Target, the 16S rRNA processing protein RimM from a Bacillota bacterium (possibly a single domain): MEKITISRPVVWKAVVTDRLREELRQELKLAINRLEMEIQQLEFQSKRVLPELERQNLKRAVEMRQQIEEEKHKRRQALERLTQQMQDVDRLETGEEIARGTLDSWIEVSVGDDFSAKLYAEIVTKDDKVIELREGRPEA

Starting nanobody (VHH): EVQLVESGGGLVQAGGSLGLSCSASGLLFEIYAMGWYRQAPGKQREFVARIRSGGRTDYADTVKGRFTISRDNAKNTVYLQMNSLKPEDTAVYYCSSEVGGKVVYWGQGTLVTVSS

Predicted starting complex, target first:
Amino acid sequence: MEKITISRPVVWKAVVTDRLREELRQELKLAINRLEMEIQQLEFQSKRVLPELERQNLKRAVEMRQQIEEEKHKRRQALERLTQQMQDVDRLETGEEIARGTLDSWIEVSVGDDFSAKLYAEIVTKDDKVIELREGRPEA
Amino acid sequence: EVQLVESGGGLVQAGGSLGLSCSASGLLFEIYAMGWYRQAPGKQREFVARIRSGGRTDYADTVKGRFTISRDNAKNTVYLQMNSLKPEDTAVYYCSSEVGGKVVYWGQGTLVTVSS
């Protein structure tokens, strides 16, 4: 009797809890901090470089200042977006499932198996513990 | 900033099919339920379909069996496949993103016209 091993995706879903909301907020906070540091670095670079460049070549100094301000503006816009999303995380409903990603899995297929049921699976976690394993596509 | 941009609207004859898509940017797409609403001239905006992050779908009774909503989280895109279109499906279709039972972002809309 022979079996064949094939790969299939497994959808990872996490149940929304206070802990998950806090983890999502921390991820957003790290991204915010990184953007704030990048803005600070742009400001230090401009203070170091622009005064000397203005003395040497005013046209080029104006162009560089504009480029630096554009880069700072992009990052400030991203900061506003991330800050709003921290508020949206607070609105997630406890007990709801959110898709966090897809994992690869390996399954054995034998003659007589319900093939369509084996091609889809889900792992549901709550606070990093697996609480449910599902096979077969959920109701559409 | 958050943007939801619809595409795929147009003119189609009754009985025909049309696929809409909505590209989302500026948001953590996977935490939102995504949806479609529509508004016909002189009428209130009405719910059409919703797909939650975990994949569960909801449909208005008037479109059940004819419309299918799906999402691709890797592309930050939600789709609405509309089949067996009727003149009463004529409306501006709006993409939505929702959290906590409320729509928090809206698209600008795409016009779908179904001729008899």
């Amino acid at each position: 009797m022979e079996k064949i091993t094939i790969s299939r995706p497994v959808v990872w879903k996490a149940v929304v809890t206070d802990r998950l909301r806090e983890e999502l907020r921390q991820e957003l906070k790290l991204a915010i901090n990184r953007l704030e540091m990048e803005i600070q670095q742009l400001e230090f670079q401009s203070k170091r470089v622009l005064p000397e460049l203005e003395r040497q070549n005013l046209k080029r100094a104006v162009e560089m200042r504009q480029q630096i301000e554009e880069e700072k503006h992009k990052r400030r816009q991203a900061l506003e977006r991330l800050t709003q999303q921290m508020q949206d995380v607070d609105r997630l409903e406890t007990g709801e499932e959110i898709a966090r990603g897809t994992l690869d899995s390996w399954i054995e297929v034998s003659v007589g198996d319900d093939f369509s049921a084996k091609l889809y699976a889900e792992i549901v976690t709550k606070d990093d513990k697996v609480i449910e394993l599902r096979e077969g596509r959920p109701e559409a | 900033e958050v943007q939801l941009v619809e595409s795929g609207g147009g003119l189609v004859q009754a009985g025909g099919s049309l696929g809409l898509s909505c590209s989302a940017s500026g948001l953590l797409f996977e935490i939102y339920a995504m949806g479609w609403y529509r508004q016909a001239p002189g009428k209130q905006r009405e719910f059409v379909a919703r797909i939650r992050s975990g994949g569960r779908t909801d449909y208005a009774d008037t479109v059940k069996g004819r419309f299918t909503i799906s999402r691709d989280n890797a592309k930050n895109t939600v789709y609405l496949q509309m089949n067996s279109l009727k003149p009463e499906d004529t409306a501006v279709y709006y993409c939505s993103s929702e959290v906590g039972g409320k729509v928090v972002y809206w698209g600008q809309g795409t016009l779908v016209t179904v001729s008899s």

The site combines a helical face of the target, including Arg81, Gln85, Asp88 and Val89, with the loop residue Leu92 and strand residues Lys13 and Glu97 to Arg100. The nanobody's CDR1 and CDR3 start against the helix and loop, and CDR2 against the strands. Numbering is sequential along each chain, not by an antibody scheme. However plausible they look, all structures and binding effects here are computed, not measured. Each mutant is compared with the reference, the best design up to that point.

The first edit is Val99→Ala in CDR3, where valine rests against the target's Asp88, Arg91 and Leu92. Computed binding goes down, and the mutant cannot be placed reliably on the target. Losing two methyl groups probably leaves too little side chain to cover this patch.

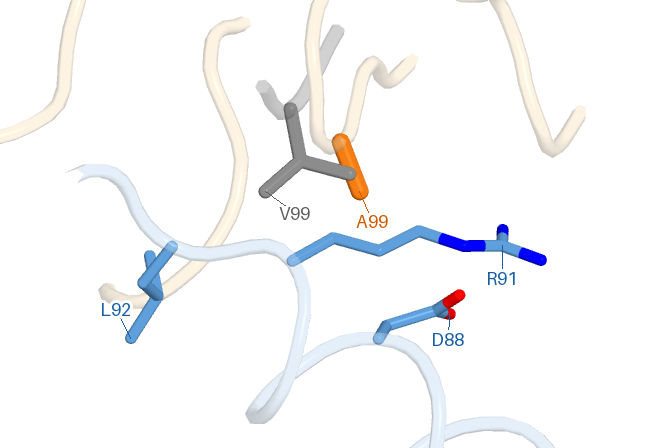
Val99→Ala beside the target's Asp88, Arg91 and Leu92, with the old side chain gray, the new one orange and target residues blue. In every panel, a dashed line is a polar contact in that particular model; some don't hold up in repeat predictions, and the text doesn't count them.

In CDR1, Ile31→Arg replaces a side chain that lies against the target's Asp88, Val89 and Leu92. This mutant is far inferior by the score and has no dependable pose. A long, charged side chain likely suits the nonpolar valine and leucine poorly, even with an aspartate nearby.

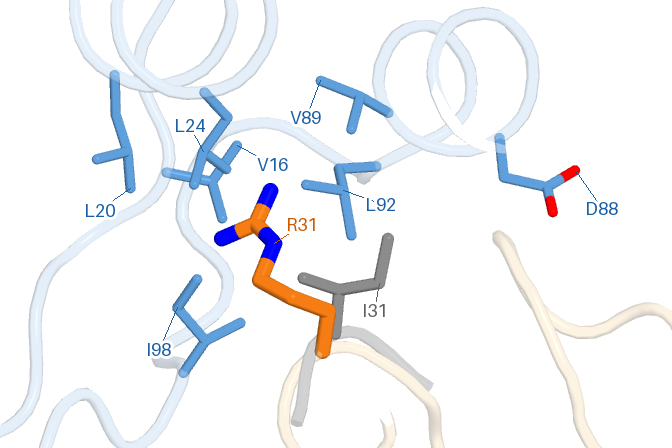
Ile31→Arg laid onto the reference pose, with target residues including Asp88, Val89, Leu92 and Ile98.

Tyr105→Asp changes a CDR3 residue that only grazes the target's Gln84 and Asp88. Computed binding goes up sharply, and the mutant becomes the reference. Asp105 makes no lasting contact with the target, but CDR1 rearranges. The binder's Leu27 now packs against the target's Leu28 and Leu82, and its backbone hydrogen-bonds to Gln85, while the binder's Gly26 and Leu28 lose their backbone bonds to that glutamine. The gain may come from this reseating, though the contacts do not explain how the edit causes it.

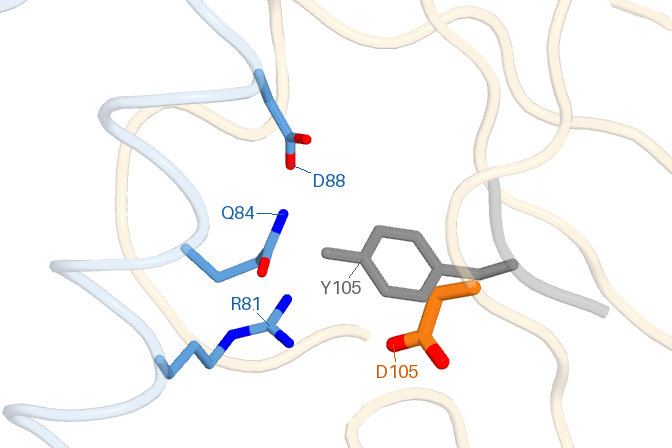
Tyr105→Asp with the target's Arg81, Gln84 and Asp88.

With Asp105 carried forward, Gly54→Leu alters CDR2 where the glycine backbone hydrogen-bonds to the target's Lys13 and to the backbone of Glu97. The mutant is much inferior by the score, and its placement is uncertain. Glycine allows a close approach and unusual backbone angles, either of which leucine may prevent.

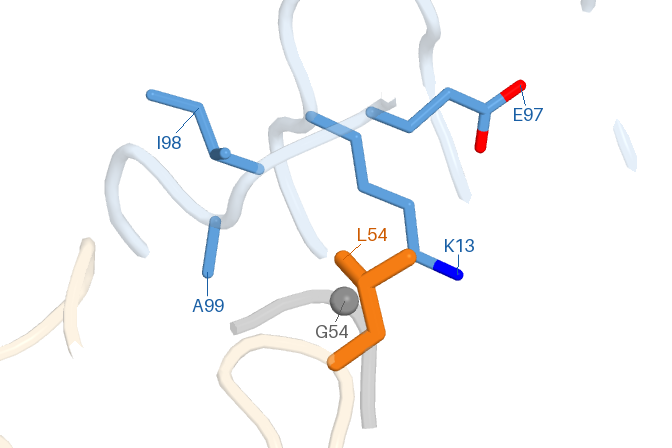
Gly54→Leu with the target's Lys13, Glu97, Ile98 and Ala99.

The binder's Tyr32, in CDR1, hydrogen-bonds to the target's Gln85 and Asp88 and also packs against Asp88. With Tyr32→His, computed binding goes down steeply and no convincing complex emerges. Histidine can form hydrogen bonds, but it is shorter and probably cannot reach the same partners.

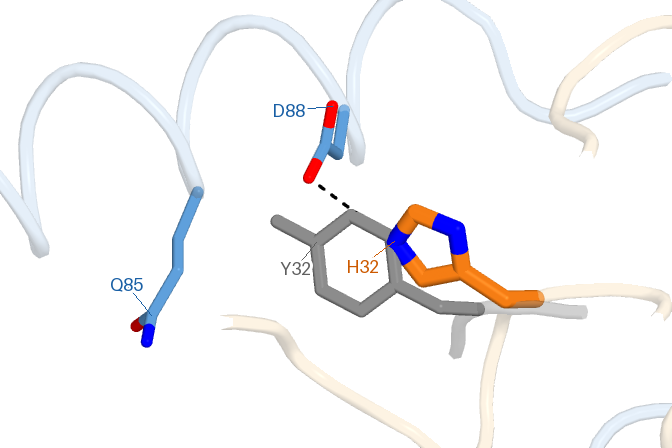
Tyr32→His with the target's Gln85 and Asp88.

Tyr32→Trp puts a larger ring in place of the same tyrosine and its bonds to Gln85 and Asp88. By the score this mutant is far inferior, again without a settled pose. The indole is wider and carries its hydrogen-bond donor elsewhere, so it presumably cannot reproduce tyrosine's geometry.

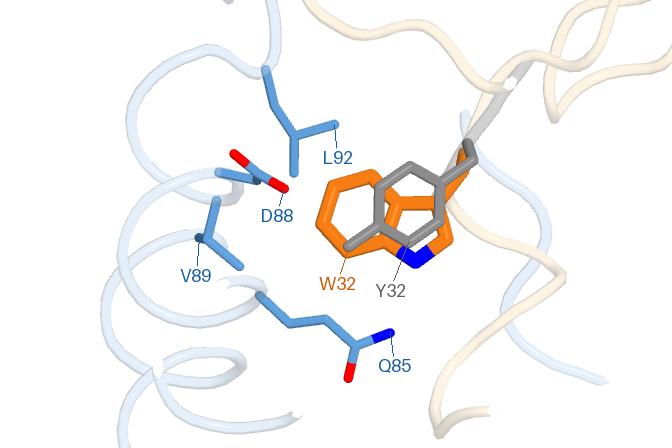
Tyr32→Trp with the target's Gln85, Asp88, Val89 and Leu92.

Val99→Ile adds one carbon to the valine lying on the target's Asp88, Arg91 and Leu92. Computed binding is essentially unchanged, and the reference keeps valine. Isoleucine touches the same residues. Both side chains branch at the beta carbon, which may preserve the fit, while the extra carbon brings no evident benefit.

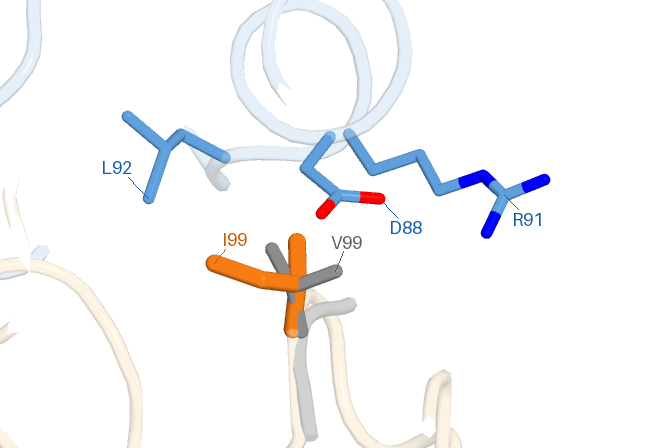
Val99→Ile with the target's Asp88, Arg91 and Leu92.

Tyr32→Phe removes only the hydroxyl from the residue that bonds to the target's Gln85 and Asp88. The result is a large drop in computed binding, with no trustworthy pose. Since the ring is retained, this mutant points to the hydroxyl and its hydrogen bonds as a key part of the contact.

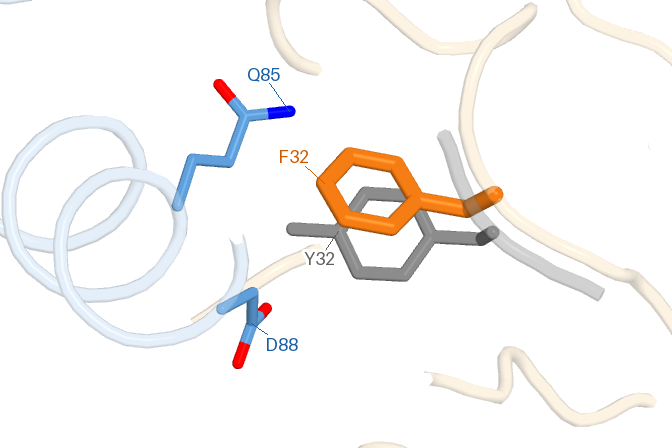
Tyr32→Phe with the target's Gln85 and Asp88.

In CDR2, Arg56→Ser shortens a residue that has no persistent contact with the target. The score is about level, so the edit is not kept. Serine makes no stable contact either, which suggests that this position contributes little to the interface.

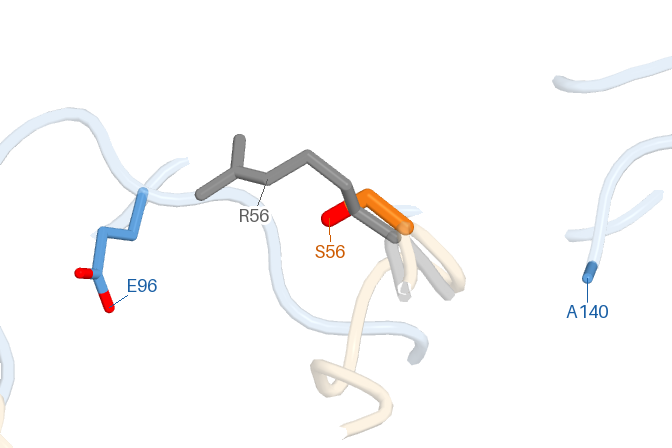
Arg56→Ser with the target's Glu96 and Ala140.

Ile31→Trp enlarges the side chain that, in the current reference, sits against the target's Val89 and Leu92. Computed binding goes down a long way, and the pose is unresolved. Tryptophan is largely nonpolar, so hydrophobicity alone seems insufficient. Together with the arginine mutant, it suggests a space that suits a compact side chain.

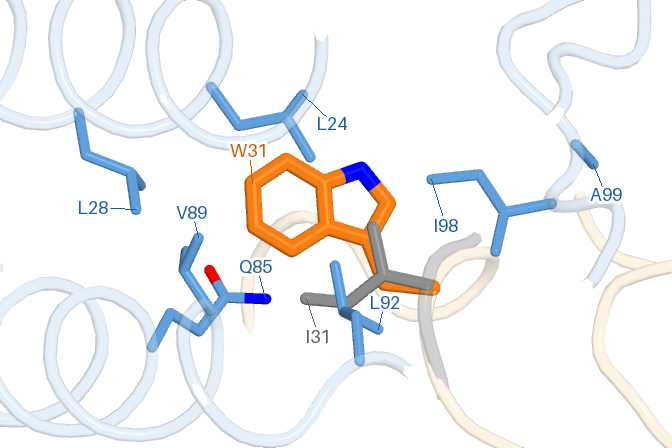
Ile31→Trp with target residues including Leu24, Leu28, Val89, Leu92 and Ile98.

Tyr32→Asn offers a small amide in place of the ring and hydroxyl that engage the target's Gln85 and Asp88. The mutant proves greatly inferior by the score and finds no reliable position. Asparagine likely lacks both the reach and the packing surface. All four replacements are consistent with a need for a hydroxyl held just where tyrosine's ring puts it.

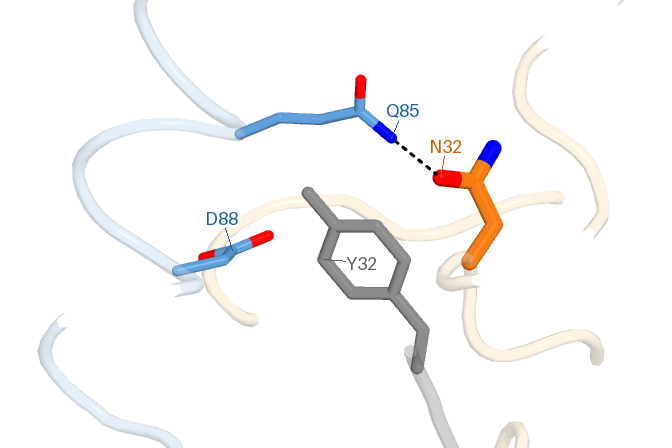
Tyr32→Asn with the target's Gln85 and Asp88.

Val99→Pro ties the side chain into the CDR3 backbone at the contact with the target's Asp88, Arg91 and Leu92. Computed binding goes down heavily, leaving the arrangement of the complex in doubt. Proline is near valine in size, but it restricts the backbone and removes an amide hydrogen, which may distort the loop.

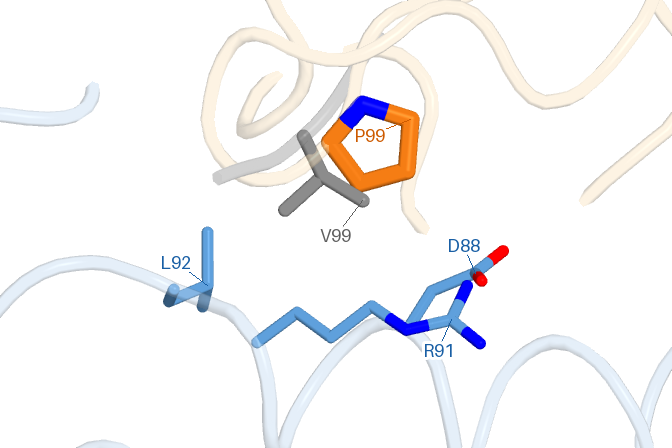
Val99→Pro laid onto the reference pose, with the target's Asp88, Arg91 and Leu92.

Gly26→Ser adds a side chain at a CDR1 position that just brushes the target's Arg81 and Gln85. Computed binding holds roughly steady, and the reference stands. Serine does form a hydrogen bond to Gln85. There is apparently room here, but the new bond may do little more than replace one with water.

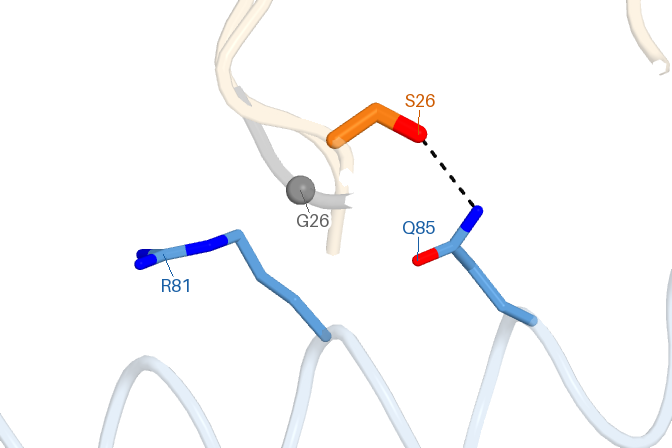
Gly26→Ser with the target's Arg81 and Gln85.

Val99→Leu moves the branch point one carbon outward in the side chain that meets the target's Asp88, Arg91 and Leu92. This mutant is far inferior by the score, with no well-defined pose. Leucine is an isomer of the tolerated isoleucine, so shape is the likely difference. Of the residues tried here, only the beta-branched ones hold the interface.

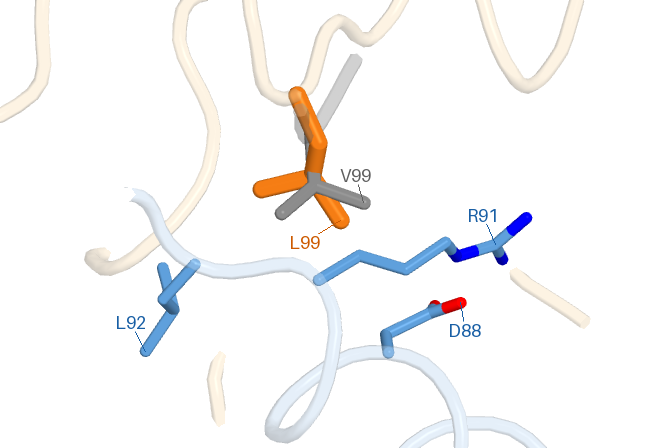
Val99→Leu with the target's Asp88, Arg91 and Leu92.

Gly26→Asp places a carboxylate where glycine makes only glancing contact with the target's Arg81 and Gln85. The mutant is superior by the score and becomes the reference. Asp26 forms a salt bridge with Arg81 and packs against Gln85, although the binder's Leu27 loses its contact with the target's Leu28. Since neutral serine makes no real difference, the charge pairing is the probable source of the gain.

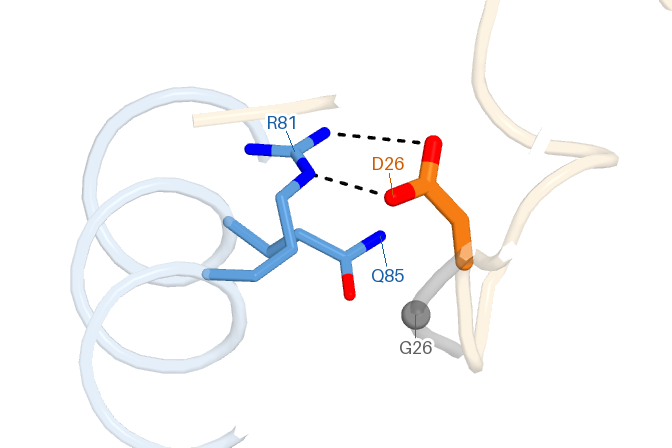
Gly26→Asp with the target's Arg81 and Gln85.

The best design overall carries Tyr105→Asp and Gly26→Asp. It is far superior to the start by the score, and its interface is predicted with moderate confidence.

Its sequence: EVQLVESGGGLVQAGGSLGLSCSASDLLFEIYAMGWYRQAPGKQREFVARIRSGGRTDYADTVKGRFTISRDNAKNTVYLQMNSLKPEDTAVYYCSSEVGGKVVDWGQGTLVTVSS

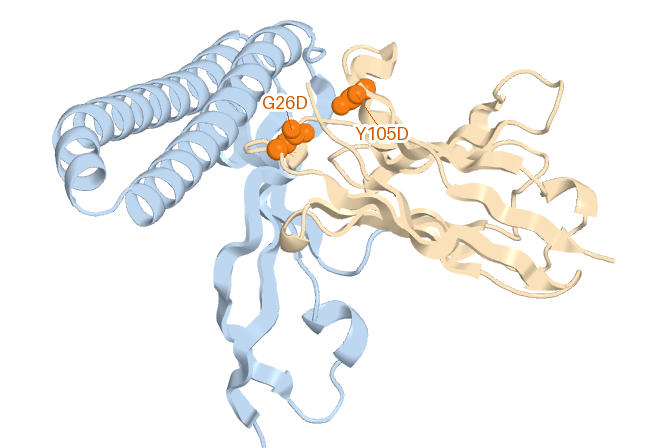
The whole final complex, with the target pale blue, the binder pale orange and the side chains that differ from the start as orange spheres.

Against this target, the predictions favor an interface carried by binder positions 31, 32, 54 and 99. Position 31 suits a compact hydrophobe, isoleucine, against the target's Val89, Leu92 and Ile98. Position 32 calls for tyrosine, which in the final model hydrogen-bonds to the target's Arg81, Gln85 and Asp88. Glycine at 54 keeps its backbone bonds to the target's Lys13 and Glu97, and position 99 takes beta-branched valine or isoleucine over Asp88, Arg91 and Leu92.

Other contacts in the final model are untested by edits. The binder's Val2 packs on the target's Arg81, Leu27 on Leu82, and the binder's Leu28 on the target's Leu24 and Leu28. The binder's Glu30 pairs with Arg100, and its Ser53 meets Ile98 and the Ala99 backbone.

The predicted gains come from the margins: aspartate at 26, opposite the target's Arg81, and aspartate instead of tyrosine at 105, apparently acting indirectly. Position 56 tolerates serine without benefit. The predictions argue against arginine or tryptophan at 31, any of the tested substitutes for Tyr32, leucine at 54, and alanine, proline or leucine at 99.